Student: The target is a bacterial DUF1844 domain-containing protein.

Target sequence: MVDEINEEKLFQILFLHLVYSFQNLAIMQLGKIVNPTTNKVEKDLVQAKNTIDILRMLREKTKGNLSKEESDLIEQVIYTLQLNYADEVEKESKENKESKESESTDEKQNS

Starting nanobody: QVQLQESGGGLVQAGGSLRLSCAASGTLSSKYIAGWYRQAPGKEREFVAAILRSGSTLYADSVKGRFTISRDNAKNTVYLQMNSLKPEDTAVYYCAVINNNGGGGILDPYWGQGTQVTVSS

The predicted pose of the binder on its target:
């Protein structure tokens, strides 16, 4: 009984740390912080999406089994990451579109 | 510090409309991401709509075509126009703002206190 109570608190701490670890990984992959191993910003939106999807999977598999604190954290982390991901994806798309528009010939419309 | 104040919630008949407002006080960057989330009784908080730094918008499938998010940067206010409301839209609606571009830190959204929307049949 005492071992179960202590184990429950330990597992809550570990769950929060796991979520924070994936958040930090995703933030790095979004290009928001440097990779501490290479000391370079290494943006990789494909990997950022995969990391966010890992968090979404974790939320689904733990559904109904989280404390309010655990649930609030993983929801906030996922929603914040999803919005930052969408922002970065659109930023890339806009830069590509602007580059193409500056190169395109506006030729033709003369009918 | 940024503080968010939602308003415009209330009771409305199914098929009706409401417009939610989220006024930000304090210092915001000239470009921020804003969003609306909702939480129904006994359910987890879910995404409703977002407006990106560029002004582009995203919507949950359940609200596409019925809800419109907009932003007035001069007033630091985010709006959610909700049309064709259904009883399933009944929830507490929360505004969130991501003010930092995140240059080496953890991204911390600001949240409002929420405003109740109740849609009666």

Every structure here is computed, and each mutation's effect is inferred from those predictions rather than measured.

Numbering sequentially along each chain, what does p.Arg53Tyr do in the nanobody's CDR2?

Tutor: The predicted effect is strongly negative. Although near the target's like-charged Lys32, Arg53 packs against target Asp87, forming a salt bridge and a backbone hydrogen bond. Tyrosine cannot supply that charge pairing, which may be why no reliable pose emerges.

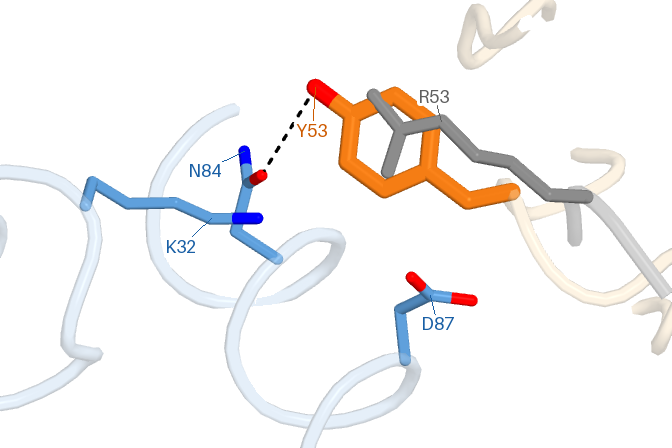
The p.Arg53Tyr site with target Lys32, Asn84 and Asp87, showing the old side chain in gray, the new in orange and target residues in blue. Each close-up shows one of several predicted models, with close polar atoms joined by dashes; the discussion ignores those that don't recur across predictions.

Student: What about p.Ser54Asp/p.Leu58Thr, also in CDR2?

Tutor: The pair is predicted to be highly deleterious, leaving the docking uncertain. Ser54 hydrogen-bonds to target Glu90, while Leu58 only grazes target Ala86. Aspartate could repel Glu90, but the two mutations' effects cannot be separated.

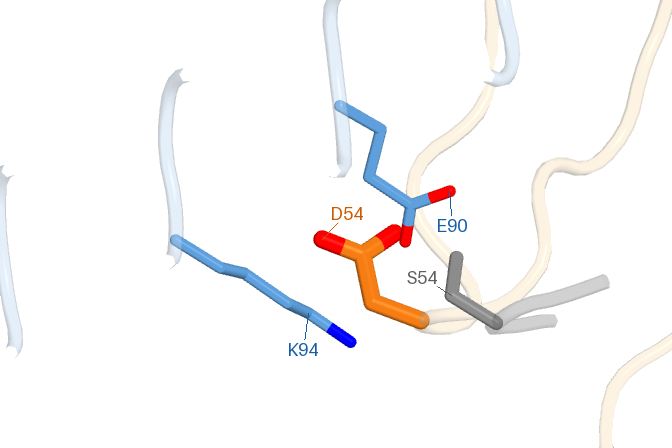
The p.Ser54Asp site with target Glu90 and Lys94.

Student: And p.Leu58Lys?

Tutor: It is predicted to be beneficial, and becomes the incumbent. Lysine makes no stable target contact, so the cause is unclear. Elsewhere, binder Arg45 and Ala96 gain packing against target Glu75 and Tyr79 respectively, while binder Glu44 approaches the like-charged target Glu60.

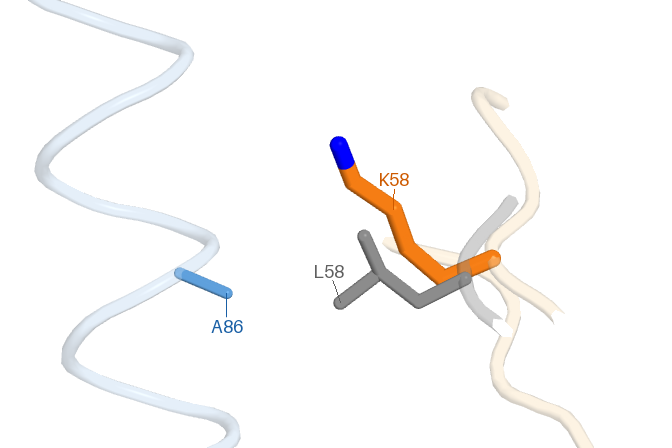
The p.Leu58Lys site with target Ala86.

Student: How does p.Arg53Lys/p.Pro109Thr compare with that incumbent?

Tutor: Its predicted effect is negative. Lysine retains arginine's contacts, and threonine in CDR3 rests on target Thr80 as proline does. Binder Ala96 loses Tyr79 while Arg45 gains a backbone hydrogen bond to it, which leaves the decline largely unexplained.

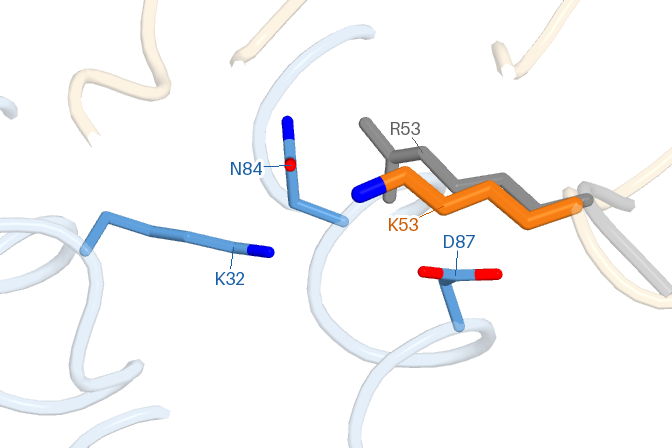
The p.Arg53Lys site with target Lys32, Asn84 and Asp87.

Student: What happens with p.Gly105Tyr in CDR3?

Tutor: That is predicted to be deleterious. Gly105 brushes target Ile27, Lys32 and Ile33, whereas tyrosine finds no lasting partner. The loop may need glycine's flexibility.

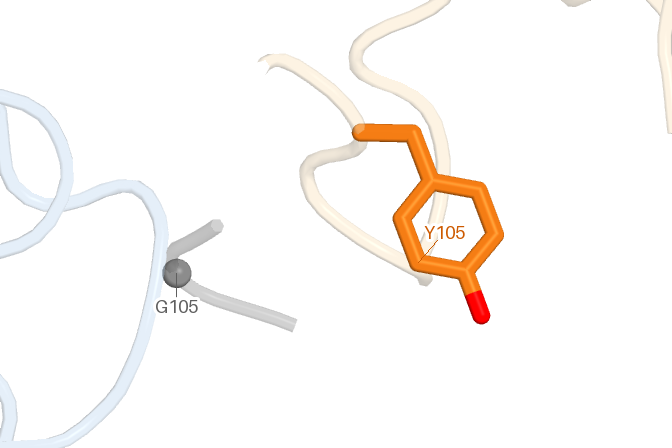
The p.Gly105Tyr site, with the old binder laid onto the new pose and no target residue near enough to draw.

Student: And p.Ile33Tyr in CDR1?

Tutor: The predicted effect is strongly negative. The binder's Ile33 fits against target Leu83, Asn84 and Asp87. With tyrosine there is no dependable pose, suggesting too little room for a ring.

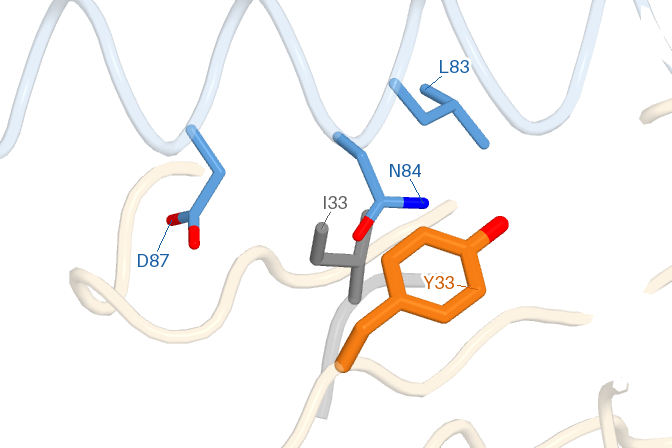
The p.Ile33Tyr site with target Leu83, Asn84 and Asp87.

Student: How does p.Leu52Arg/p.Pro109Tyr fare?

Tutor: It is predicted to be severely deleterious, with no convincing complex. Leu52 in CDR2 lies against target Ala86, Asp87 and Glu90, and Pro109 against target Thr80. Either larger replacement could disrupt that fit.

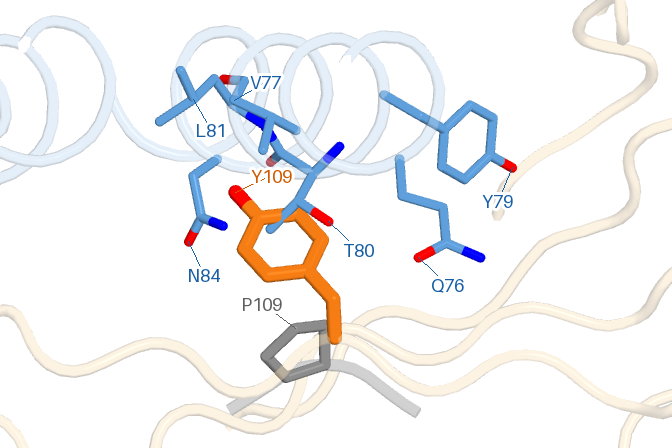
The p.Pro109Tyr site laid onto the earlier design's pose, with target residues including Gln76, Tyr79 and Thr80.

Student: What about p.Asn101Tyr in CDR3?

Tutor: Here the predicted effect is negative. Neither the incumbent's asparagine nor the tyrosine holds a consistent target contact. The cost may be indirect, since binder Arg45 and Ala96 lose packing, although other contacts form.

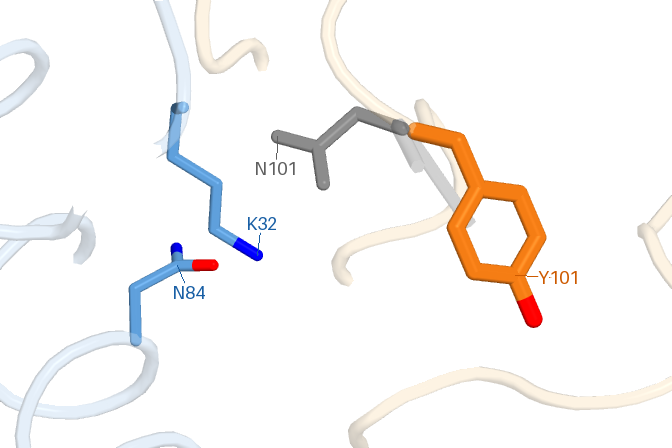
The p.Asn101Tyr site with target Lys32 and Asn84.

Student: And p.Leu52Ile?

Tutor: This is predicted to be strongly deleterious, and the binder cannot be placed with confidence. Isoleucine is just as large and hydrophobic, but branches closer to the backbone. Packing against target Ala86, Asp87 and Glu90 apparently depends on leucine's shape.

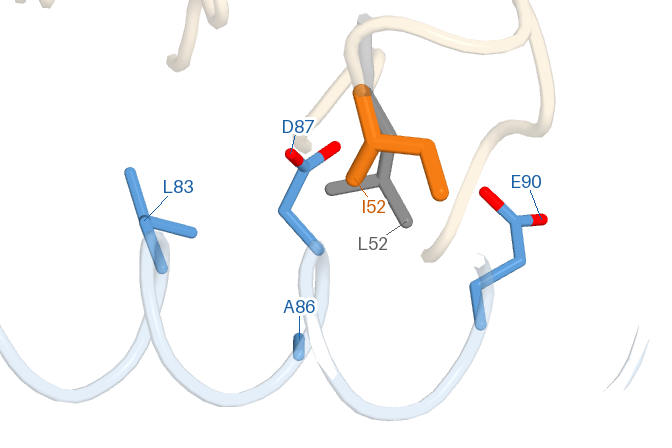
The p.Leu52Ile site laid onto the earlier design's pose, with target Leu83, Ala86, Asp87 and Glu90.

Student: What does p.Ala96Met/p.Pro109Asn do in CDR3?

Tutor: The predicted effect is positive, so both mutations join Lys58 in the incumbent. Where alanine touches target Tyr79, methionine reaches the hydrophobic target Leu83, which binder Tyr37 now contacts too. Asparagine keeps proline's packing on target Thr80 and adds a hydrogen bond. Either mutation, or both, could account for the gain.

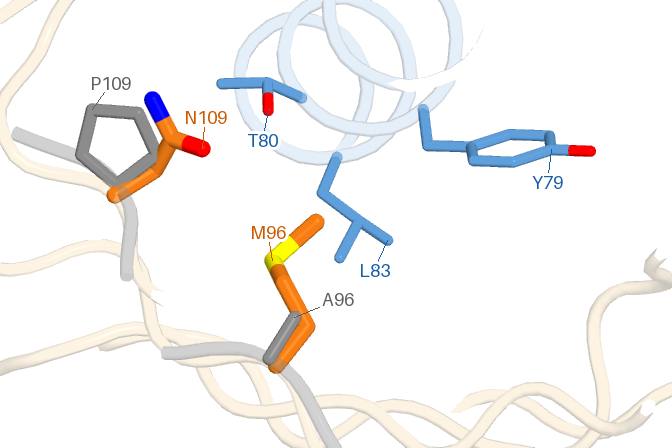
The p.Ala96Met/p.Pro109Asn sites with target Tyr79, Thr80 and Leu83.

Student: And p.Leu52Gln on that background?

Tutor: Its predicted effect is strongly negative, with no trustworthy pose. A polar amide seems unable to replace leucine's snug fit against the target helix around Ala86.

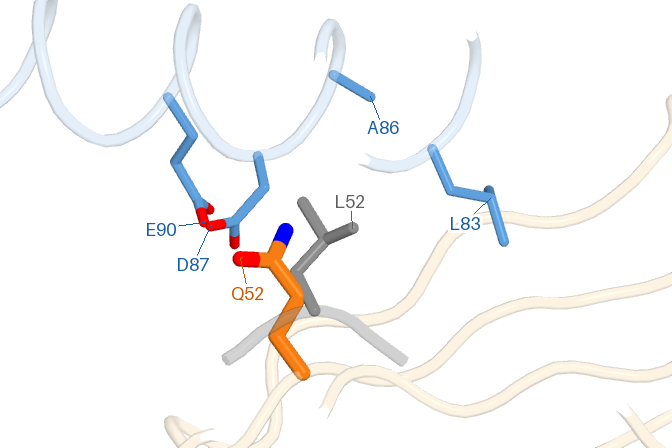
The p.Leu52Gln site laid onto the earlier design's pose, with target Leu83, Ala86, Asp87 and Glu90.

Student: What about p.Ser56Ile in CDR2?

Tutor: It is predicted to be neutral, and the incumbent stays. Serine's hydrogen bond to target Glu90 gives way to packing. Binder Ser54 also loses its bond to Glu90, but Lys58 gains a salt bridge there, perhaps compensating.

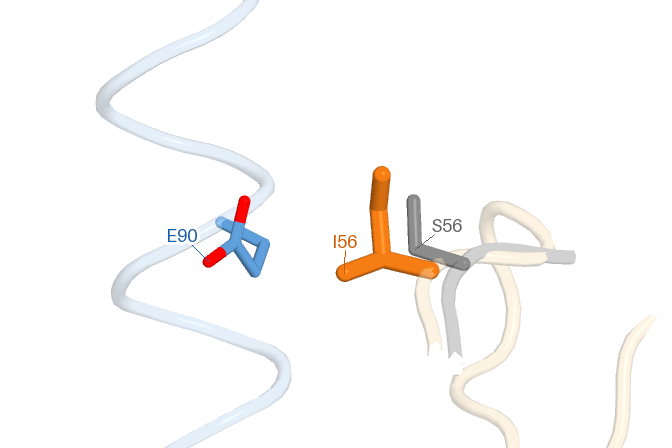
The p.Ser56Ile site with target Glu90.

Student: And p.Arg53Tyr/p.Ser54Met?

Tutor: Together they are predicted to be highly deleterious. The binder docks differently, with Tyr53 against target Tyr20, Gln23 and Ile27, and Met54 against target His17 and Tyr20. That packing apparently cannot replace the polar links to target Asp87 and Glu90.

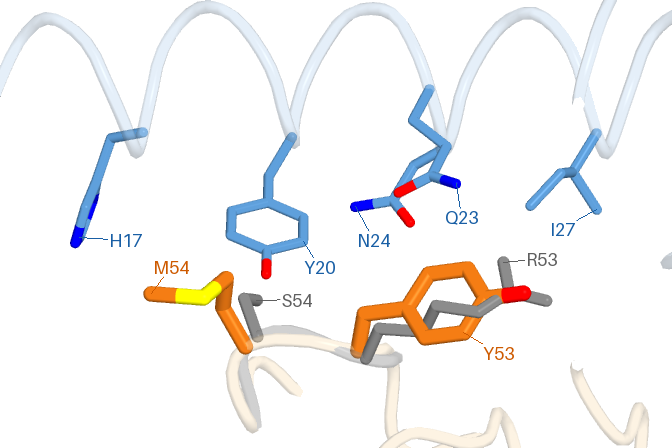
The p.Arg53Tyr/p.Ser54Met sites, with the old binder laid onto the new pose, beside target His17, Tyr20, Gln23 and Ile27.

Student: How does p.Ile33Asn fare?

Tutor: The predicted effect is negative. Like isoleucine, asparagine packs against target Leu83 and Asp87, but it adds no hydrogen bond. Meanwhile, binder Tyr37 loses Leu83, and Arg53 loses its backbone bond to Asp87 and nears the like-charged target Lys91.

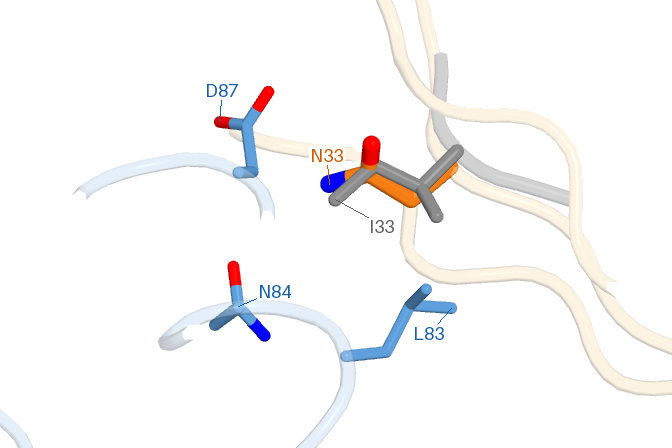
The p.Ile33Asn site with target Leu83, Asn84 and Asp87.

Student: And p.Ile33Ser?

Tutor: This one is predicted to be beneficial and enters the incumbent. Serine still touches target Leu83 and now hydrogen-bonds to Asp87. Binder Tyr37 again loses Leu83, but Gly105 gains a backbone-to-backbone hydrogen bond with target Lys32, and Trp111 bonds to target Thr80. Given the tyrosine and asparagine results, a short, well-placed hydroxyl seems to matter more than polarity alone.

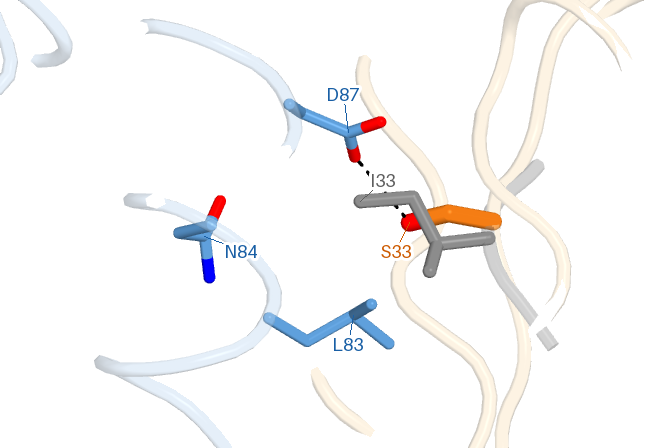
The p.Ile33Ser site with target Leu83, Asn84 and Asp87.

Student: What about p.Gly35Gln in CDR1?

Tutor: The predicted effect is severely negative, and no clear docking remains. Gly35 just skims target Leu83, so a long side chain probably crowds it.

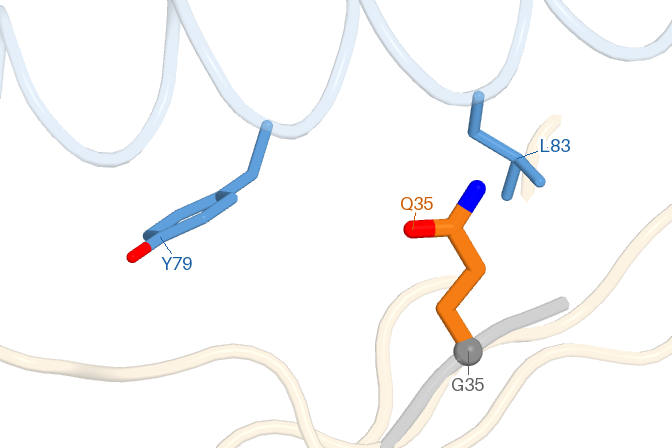
The p.Gly35Gln site laid onto the earlier design's pose, with target Tyr79 and Leu83.

Student: And p.Ile98Trp in CDR3?

Tutor: It is predicted to be strongly deleterious, again without a reliable pose. Ile98 nestles against target Thr80, Leu83 and Asn84, where tryptophan is likely too bulky.

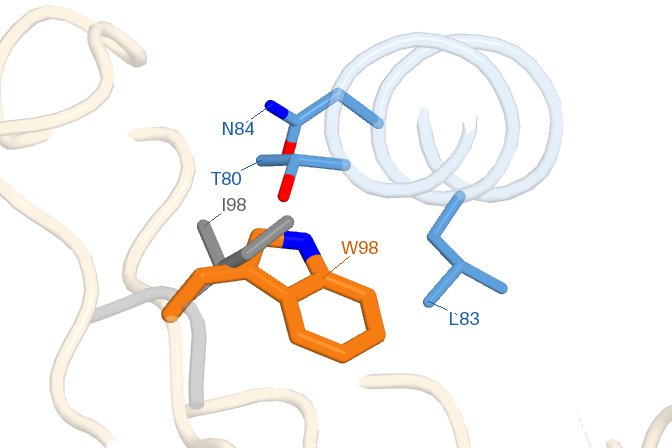
The p.Ile98Trp site with target Thr80, Leu83 and Asn84.

Student: What does p.Leu107Met do in that loop?

Tutor: The predicted effect is neutral, so leucine stays. It packs against target Ile27, Lys32 and Asn84, while methionine has no persistent contact, and binder Trp111 loses its bond to Thr80. Those contacts may be dispensable.

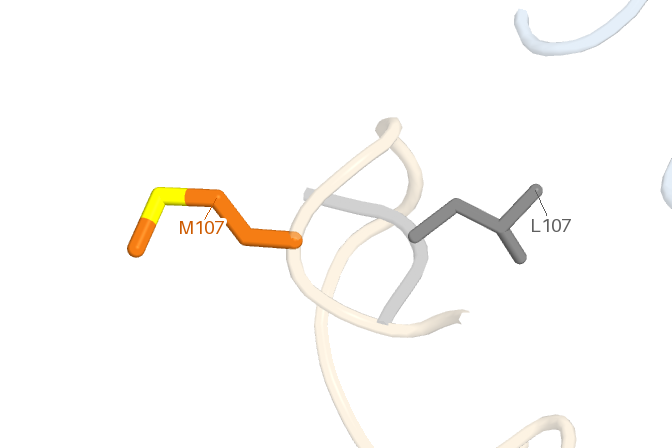
The p.Leu107Met site, with the old binder laid onto the new pose and no target residue near enough to draw.

Student: Which design is best overall?

Tutor: The one carrying p.Ile33Ser/p.Leu58Lys/p.Ala96Met/p.Pro109Asn. Its predicted improvement over the start is large, though the modelled interface is only moderately confident.

Final sequence: QVQLQESGGGLVQAGGSLRLSCAASGTLSSKYSAGWYRQAPGKEREFVAAILRSGSTKYADSVKGRFTISRDNAKNTVYLQMNSLKPEDTAVYYCMVINNNGGGGILDNYWGQGTQVTVSS

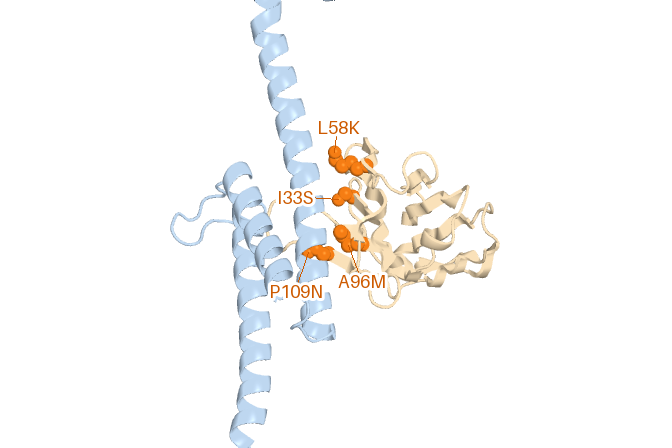
The final complex, with the target in pale blue, the binder in pale orange and side chains that differ from the start as orange spheres.

Student: What does this target want from a binder?

Tutor: The predictions favor a close fit along the target helix from Tyr79 to Glu90. Near target Leu83, that means compact hydrophobic packing from binder Ile98 and room left by Gly35. Met96 against Leu83 and Asn109 against Thr80 are supported only as a pair. Framework Tyr37, Arg45 and Trp111 gather around target Tyr79, though no variant tests them.

Toward the helix's acidic end, the predictions favor leucine specifically at binder position 52, with Ser33 and Arg53 meeting target Asp87 and Ser54 meeting Glu90. They also favor Gly105 in CDR3 and, for less evident reasons, Lys58. Positions 56 and 107 tolerate the hydrophobic replacements tried.

They disfavor aromatic rings at binder positions 33, 53, 98, 101 and 105, a long side chain at 35, and possibly an acid facing target Glu90.